Mutations in a nanobody against a DUF4939 domain-containing protein

The target is a DUF4939 domain-containing protein from Cyprinoidei, possibly just one domain of it. Its sequence is: MARPASFSGEAALCSGFLLQCSLYLEMQPHLFVTDRAKVSFIISLLSGRALQWAEALWTAQSPQIHSLEGFVKHFREVFGQSTTE

The site is mostly helical, with a few loop residues. The starting binder is a nanobody (VHH): QVKLQQSGGGLVQPGGSLRLSCAASESLSGFYIMGWYRQAPGNQRELVATIFSRGRIYYADSVKGRFTISRDNAKNTVYLQMNNLEPGDTAVYYCNLNWVYRSGYAAEYWGQGTQVTVSS

Modelled complex:
């Protein structure tokens, strides 16, 4: 299965990026044992502003980095378009 | 399977220094996040310092200016230099690796833990 394309923070691409990540992770559950590993995978696909944001979130001990669901929700709030969510 | 071997803990007086080491059993490449966490009895494990494969470094506020995280890529080792130690730094310290392999696999590894005790 092909890896999702990288994401740098463009709001119009946010929902598509997260869907690709979600499908990739769910189709291969044996490759991702913990939610922290899943979040790390998503962060590995980030660049620019999105990467800087995710690094800050990780180091702030935000509860969202311990839960894939929490991370994705917060990600959408920061980078997504609220009317398209 | 990566193994993280820790060393360098011990007993030290307040104001003293220790250097913790965490050696990975494989050469790290690609995207990874390494960090030091600590856990005192009865408390949750807390992040102390993080180094990202792209070089960005973070410290918890409680250790900023006293602790320094660094890495030696030739030895596949991450270090935590701990200066001006306080009794509140007493804990078991764990190194952590989150590694995203080029194959698309991602995994999280923990070291075995090392005790740091700061006591007069």
């Amino acid at each position: 299965m092909a890896r999702p394309a990288s994401f740098s923070g463009e709001a119009a691409l946010c929902s598509g990026f997260l869907l690709q990540c979600s499908l990739y992770l769910e189709m291969q559950p044996h490759l991702f044992v913990t939610d922290r590993a899943k979040v790390s995978f998503i962060i590995s696909l980030l660049s620019g502003r999105a990467l800087q944001w995710a690094e800050a979130l990780w180091t702030a001990q935000s509860p969202q980095i311990h839960s894939l669901e929490g991370f994705v929700k917060h990600f959408r709030e920061v980078f997504g378009q609220s009317t398209t969510e | 399977q990566v193994k993280l071997q820790q060393s360098g803990g011990g007993l030290v007086q307040p104001g003293g220094s220790l250097r913790l080491s965490c050696a990975a059993s494989e050469s790290l490449s690609g995207f990874y996040i390494m960090g030091w966490y600590r856990q005192a009895p009865g408390n949750q494990r807390e992040l102390v310092a993080t180094i990202f494969s792209r070089g960005r470094i973070y410290y918890a506020d409680s250790v900023k200016g006293r602790f320094t995280i660094s890495r030696d890529n030739a030895k596949n080792t991450v270090y935590l230099q701990m200066n001006n130690l306080e009794p509140g730094d007493t804990a078991v310290y764990y190194c952590n690796l989150n590694w995203v392999y080029r194959s698309g696999y991602a995994a999280e590894y923990w070291g075995q833990g090392t005790q740091v005790t700061v006591s007069s």

Residues are numbered sequentially along each chain, with no antibody scheme. All structures and effects on binding are computed, and none is measured. Mutations are always in the binder, and each design is made from and compared with the template, the best design so far.

Design 1 is F31D+I33Y+F52Y. In CDR1, Phe31 rests on target Ile43 and Ser44, and Ile33 on target Trp58, while Phe52 in CDR2 covers target Glu55, Trp58 and Thr59. On evaluation, the set badly hurts predicted binding. The model finds no reliable pose, so contacts cannot explain the loss, though all three mutations add polarity to nonpolar side chains.

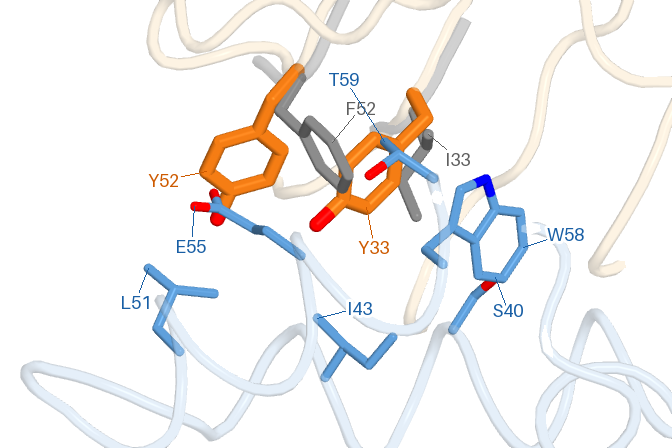
I33Y+F52Y overlaid on the template's pose near target Ile43, Glu55 and Trp58, with old side chains gray, new ones orange and target residues blue. These views use one predicted model apiece and draw its polar contacts as dashes; the description keeps to bonds found in a majority of the models.

Design 2 is F52Y alone, adding a hydroxyl to the ring that covers target Glu55, Trp58 and Thr59. The model expects binding to fall. Tyr52 still touches Glu55 and hydrogen bonds to its backbone but leaves the other two, which suggests that the bond does not repay the lost packing.

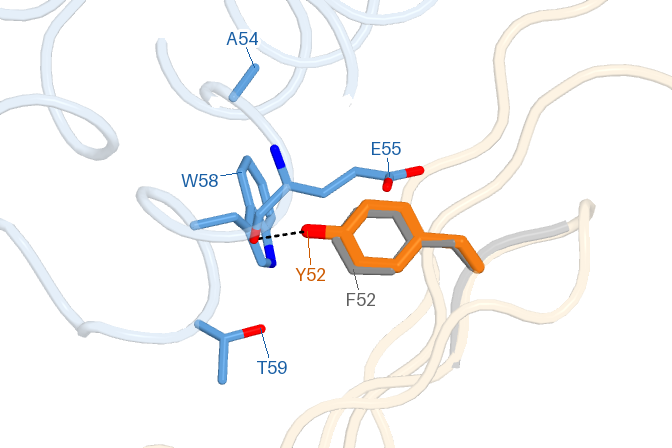
F52Y with target Ala54, Glu55, Trp58 and Thr59.

Design 3, F52Y+R56G, changes the same ring along with Arg56, which forms a salt bridge with target Glu55. The pair seems to hurt predicted binding severely. No dependable pose emerges. Since F52Y alone costs less, losing the arginine or loosening CDR2 with glycine probably adds to the damage.

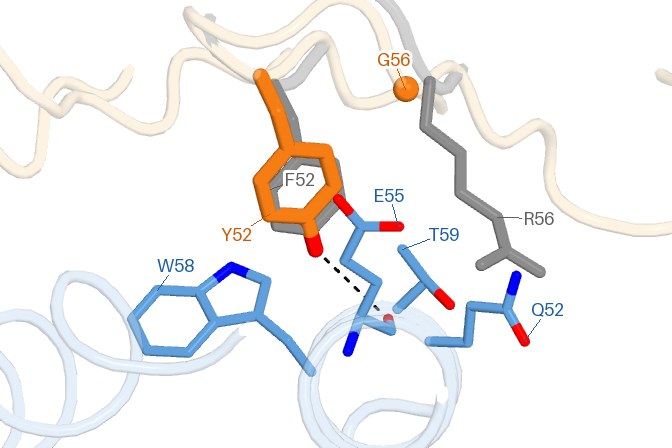
F52Y+R56G with target Gln52, Glu55, Trp58 and Thr59.

Design 4 is Y58S, at a CDR2 tyrosine lying against target Glu55 and Thr59. Should the binder carry it, its affinity is predicted to rise, and it becomes the template. Ser58 keeps the Thr59 contact, binder Arg56 gains a hydrogen bond to the backbone of target Gln52, and the backbone of binder Gly104 gains one to target Tyr24. The smaller side chain may let the whole nanobody settle better.

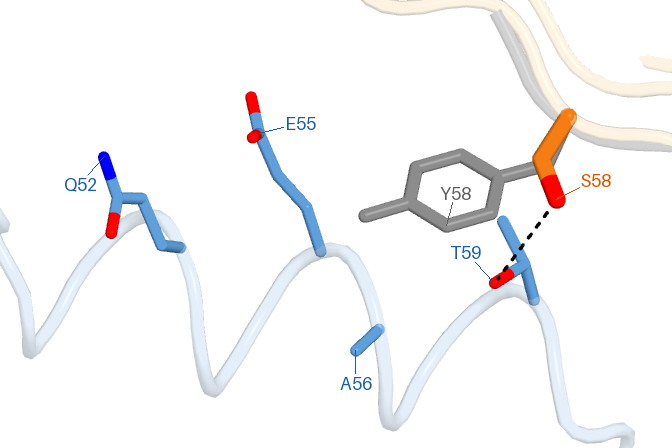
Y58S with target Gln52, Glu55, Ala56 and Thr59.

Design 5 is R54A, at a CDR2 arginine that hydrogen bonds to the backbone of target Ser44 and Leu46. When evaluated, it hurts modelled binding. Ala54 makes no lasting contact, presumably because a methyl group can neither reach those carbonyls nor bond to them.

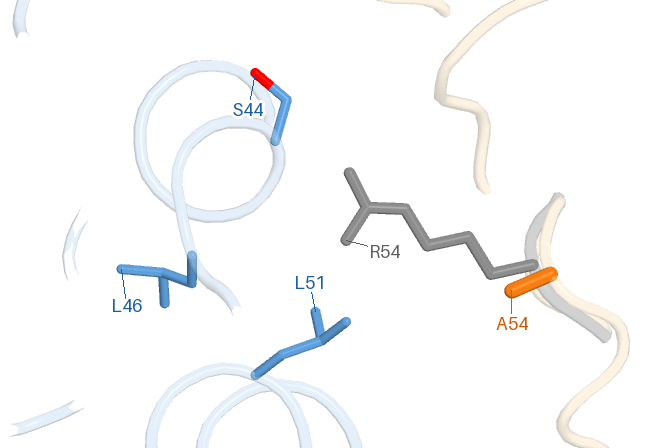
R54A with target Ser44, Leu46 and Leu51.

Design 6 is Y101F, at a CDR3 tyrosine that only grazes target Arg3. The model expects binding to hold, and the template stays. Phe101 bonds to Arg3 through its own backbone, and the hydroxyl appears dispensable.

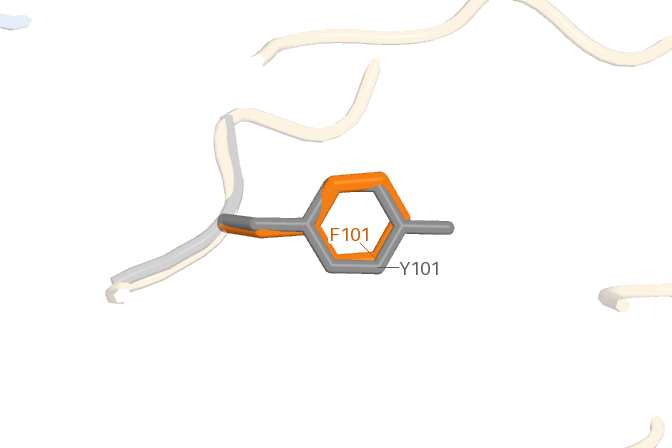
Y101F, with no target residue near enough to draw.

Design 7, Y101T+Y105W, changes that same tyrosine beside target Arg3 and another that leans on target Leu31. The pair seems to help predicted binding and joins the template. The Thr101 backbone bonds to Arg3, and Trp105 stays on Leu31. The larger ring may cover the leucine better, but neither mutation is tested alone.

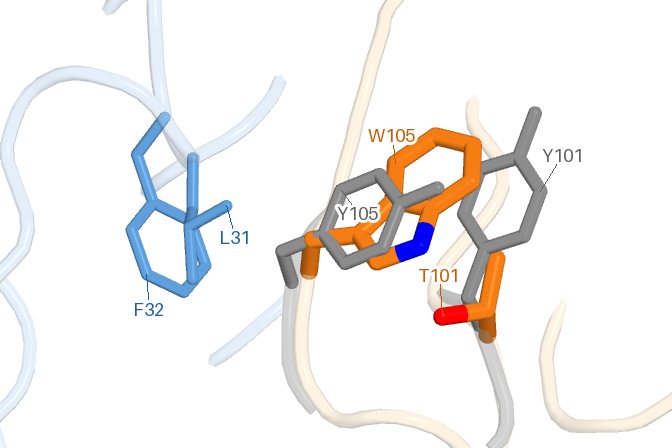
Y101T+Y105W with target Leu31 and Phe32.

Design 8 is R54T+N98F. Arg54 bonds to the backbone of target Ser44 and Leu46, while Asn98 in CDR3 bonds to target Ser40 and touches target Trp58. With both mutations, affinity is predicted to fall sharply. Thr54 bonds to target Glu55 instead, and Phe98 presses on target Arg36, Ser40 and Trp58 without a hydrogen bond. Binder Asn96 loses its bond to Arg36, binder Glu108 its packing there, and binder Arg56 its bond to target Gln52. The ring may crowd a polar cluster, though R54T could share the blame.

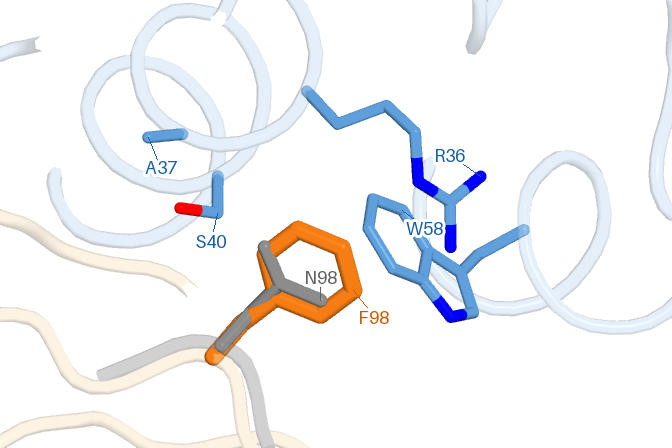
N98F with target Arg36, Ala37, Ser40 and Trp58.

Design 9 is N98W+V100L+G104I, all in CDR3. Asn98 contacts target Ser40 and Trp58, Val100 sits on target Ser40, Phe41 and Ser44, and the Gly104 backbone bonds to target Tyr24. Evaluated together, the mutations greatly weaken predicted binding. The model cannot place the binder with confidence, perhaps because three larger side chains overfill a close fit.

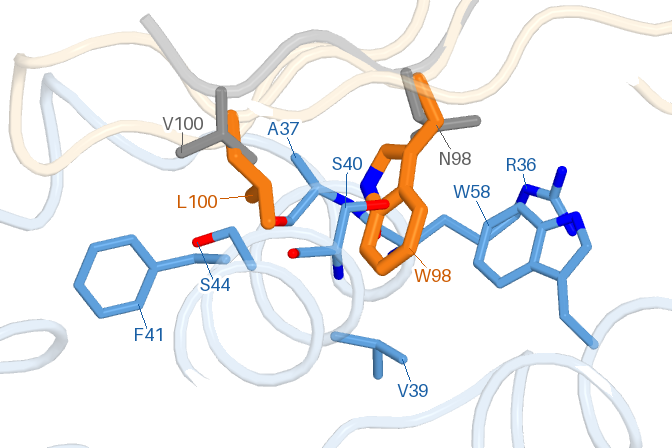
N98W+V100L overlaid on the template's pose near target Ser40, Phe41, Ser44 and Trp58.

Design 10 is S58Y+W105Y+A107G. Ser58 touches target Thr59, Trp105 lies on target Leu31, and Ala107 brushes target Ala37. For this set, the model expects binding to drop. Each position keeps its partner, but binder Thr50 leaves Thr59 and binder Ala106 loses its backbone bond to Leu31. Undoing two mutations from earlier gains is the likely cause.

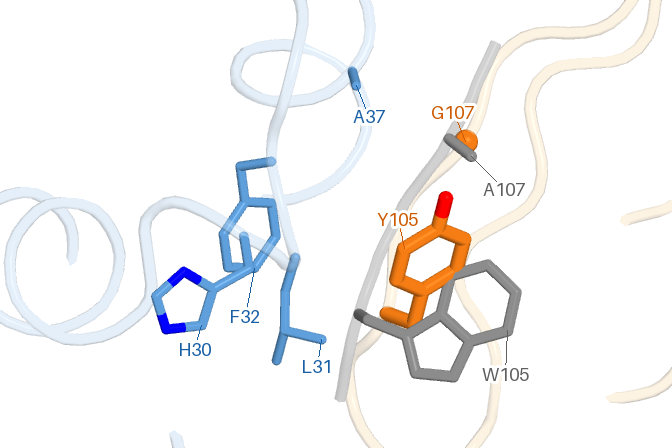
W105Y+A107G with target His30, Leu31, Phe32 and Ala37.

Design 11 is I33R+V100Y+E108I. Ile33 meets target Trp58, Val100 sits by target Phe41, and Glu108 forms a salt bridge with target Arg36. The set seems very harmful to predicted binding. There is no trustworthy pose, but a charge at a nonpolar contact, extra bulk and the loss of the acid could each contribute.

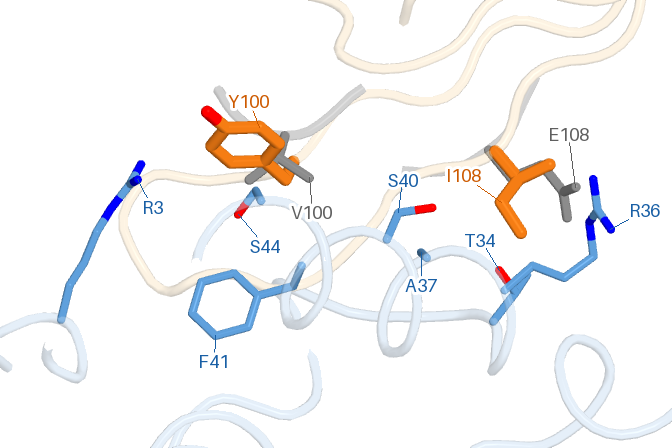
V100Y+E108I overlaid on the template's pose near target Arg36, Ser40, Phe41 and Ser44.

Design 12 is R56K, at the arginine that pairs with target Glu55 and bonds to the backbone of target Gln52. Should the binder carry it, predicted affinity holds steady, so the template stays. Lys56 lies against Glu55 without either polar interaction, suggesting that a long, positive side chain may be enough.

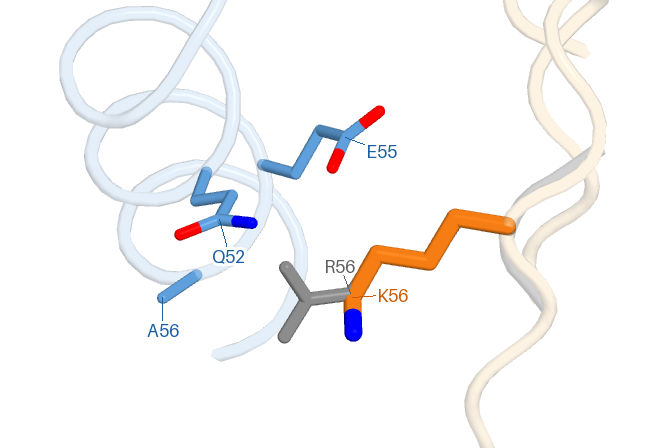
R56K with target Gln52, Glu55 and Ala56.

Design 13 is F31H+T50R+T101L. Phe31 rests on target Ile43 and Ser44, Thr50 touches target Thr59, and the Thr101 backbone bonds to target Arg3. Evaluation shows a large loss of predicted binding. No clear pose results. Poorer nonpolar contact from histidine and crowding by arginine are both plausible causes.

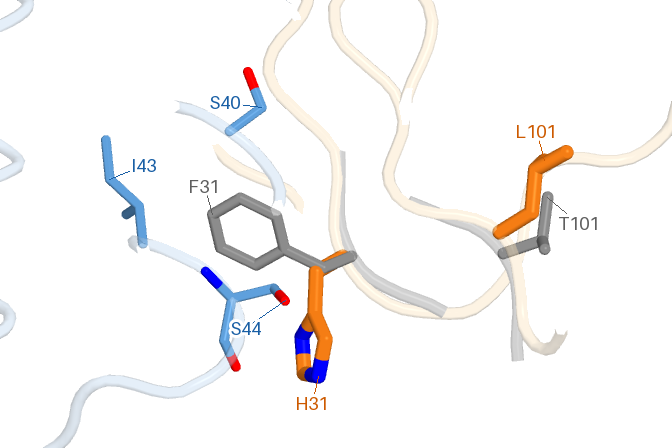
F31H+T101L overlaid on the template's pose near target Ser40, Ile43 and Ser44.

Design 14 is M34L+A106G+A107G. Met34 in CDR1 has no stable target contact. Ala106 shares a backbone hydrogen bond with target Leu31 and sits on target Phe32 and Ala37, the latter also grazed by binder Ala107. The model expects binding to rise, and all three mutations enter the template. Leu34 stays off the interface, and the glycines only skim the target. Binder Glu108 gains a hydrogen bond to target Thr34, and binder Asn98 now nestles against target Ser40. Binder Arg54 trades its backbone bonds for contact with target Leu51, while binder Thr50 leaves target Thr59. A more flexible CDR3 may seat its polar residues better, though no single mutation can be credited.

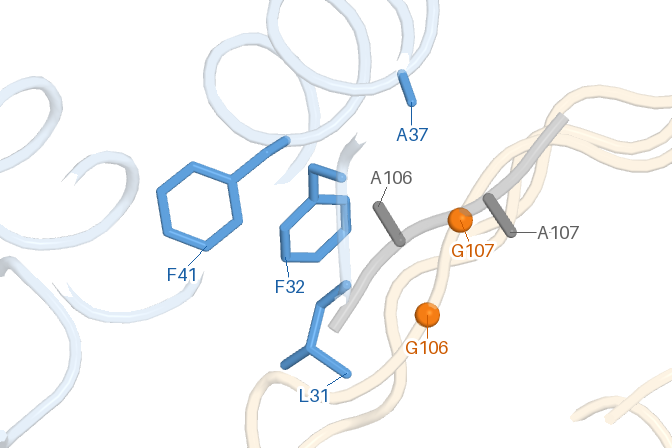
A106G+A107G with target Leu31, Phe32, Ala37 and Phe41.

Design 15 is S58Y+G106A. Ser58 touches target Thr59, and Gly106 skims target Leu31 and Phe32. The pair seems to hurt modelled binding greatly. Tyr58 keeps the Thr59 contact, Ala106 recovers its former bond and packing, and binder Val100 gains contact with target Ser40. However, binder Asn98 loses its packing on Ser40, and binder Glu108 its bond to target Thr34. These contacts may be worth more than those regained, although the returning tyrosine probably costs something too.

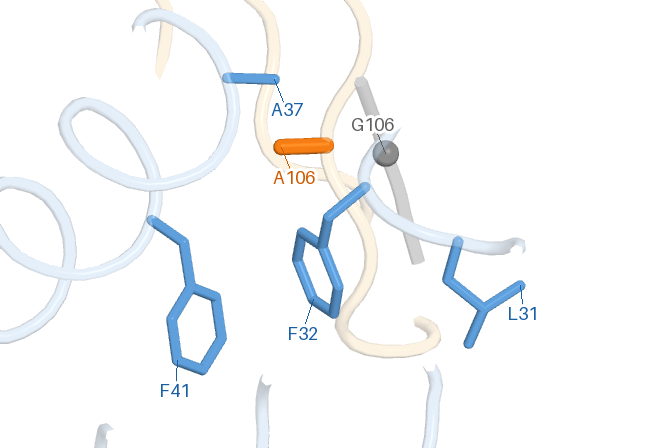
G106A with target Leu31, Phe32, Ala37 and Phe41.

Design 16 is F31T+G106L+E108I. Phe31 lies on target Ile43 and Ser44, Gly106 brushes target Leu31 and Phe32, and Glu108 holds target Thr34 and Arg36. If the binder carries all three, its affinity is expected to fall steeply. The pose is uncertain. Isoleucine cannot replace the acid's bonds, and the other changes in size may spoil the fit.

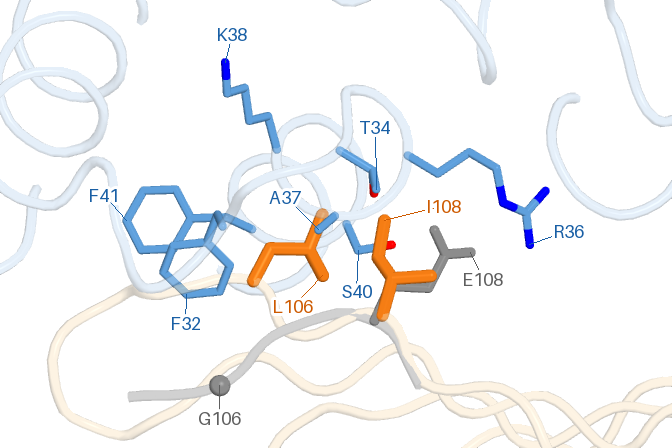
G106L+E108I overlaid on the template's pose near target Phe32, Thr34, Arg36 and Ala37.

Design 17 is I33V+N98F+S103T. Ile33 and Asn98 both touch target Trp58, Asn98 also bonds to target Ser40, and Ser103 just reaches target Arg3 and Tyr24. On evaluation, predicted binding suffers heavily. There is no reliable pose to interpret. N98F, shared with design 8, is a suspect but is never tested alone.

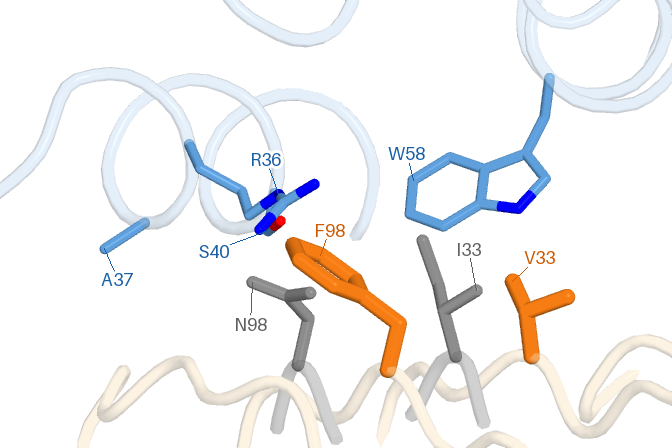
I33V+N98F with target Arg36, Ala37, Ser40 and Trp58.

Design 18 is W99V, at a CDR3 tryptophan in faint contact with target Phe32. The model expects binding to stay about the same, and the template is kept. Val99 touches Phe32 just as lightly, so the large ring apparently adds little. Binder Arg54 returns from target Leu51 to the backbone of target Ser44 and Leu46, and binder Gly104 loses its bond to target Tyr24.

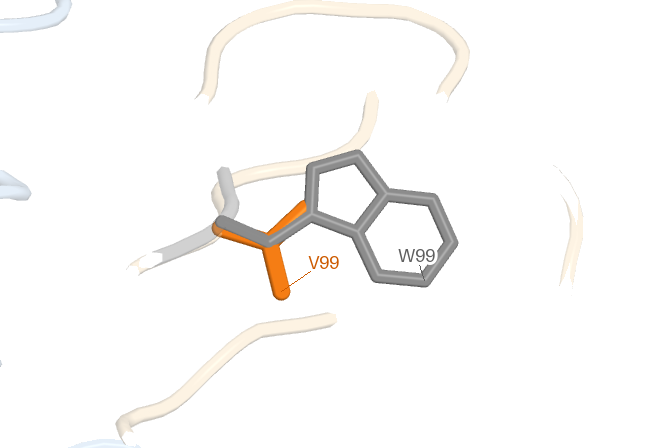
W99V, with no target residue near enough to draw.

Design 19 is R54Y+N98D+E108G. Arg54 lies on target Leu51, Asn98 contacts target Ser40 and Trp58, and Glu108 holds target Thr34 and Arg36. The set seems to damage predicted binding severely. The model settles on no pose, so the cause is unclear, though glycine necessarily gives up the salt bridge.

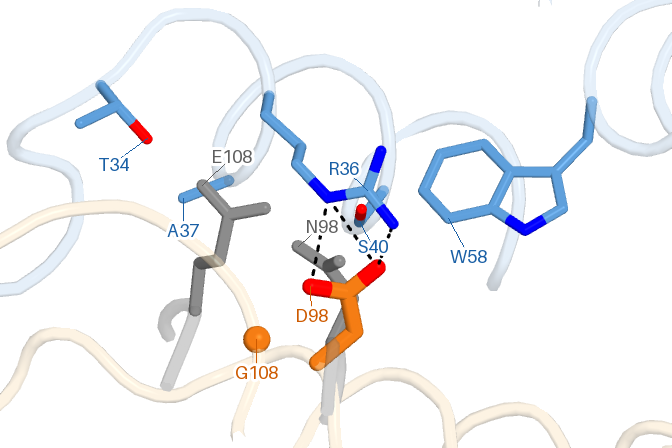
N98D+E108G overlaid on the template's pose near target Thr34, Arg36, Ser40 and Trp58.

The best overall is design 14, which carries M34L+Y58S+Y101T+Y105W+A106G+A107G. It has a confidently modelled interface and is predicted to bind far better than the start. Its sequence is: QVKLQQSGGGLVQPGGSLRLSCAASESLSGFYILGWYRQAPGNQRELVATIFSRGRISYADSVKGRFTISRDNAKNTVYLQMNNLEPGDTAVYYCNLNWVTRSGWGGEYWGQGTQVTVSS

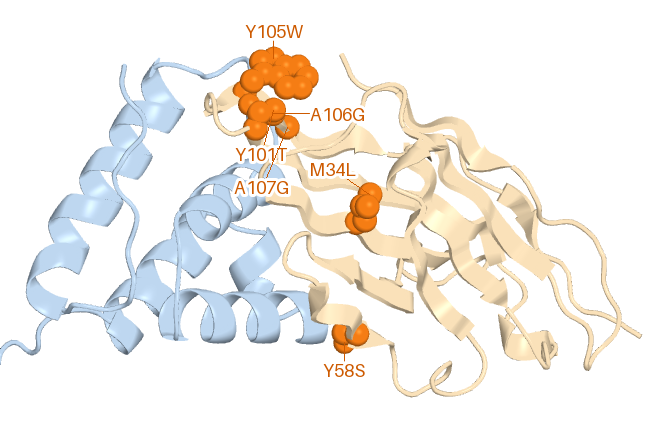
The final complex, with the target pale blue, the binder pale orange and side chains that differ from the start as orange spheres.

The predictions favor a binder that meets this target's helices with both nonpolar and polar side chains. The nonpolar part is binder Phe31 on target Ile43, binder Ile33 and Phe52 around target Trp58, and a compact binder Val100 on target Phe41. The polar part is binder Asn98 on target Ser40, with binder Tyr37, Asn96 and the acidic Glu108 around target Arg36. Apart from Phe52, support for these comes from contacts or combined mutations only.

Elsewhere in the binder, the model prefers arginine over alanine at 54, arginine or lysine at 56, and serine over tyrosine at 58. It also favors Thr101 with Trp105, and glycines at 106 and 107 with Leu34, each as a group, while binder positions 99 and 101 tolerate some change. It disfavors a hydroxyl on Phe52 and every tested combination that replaces Phe31, Ile33, Asn98, Val100 or Glu108.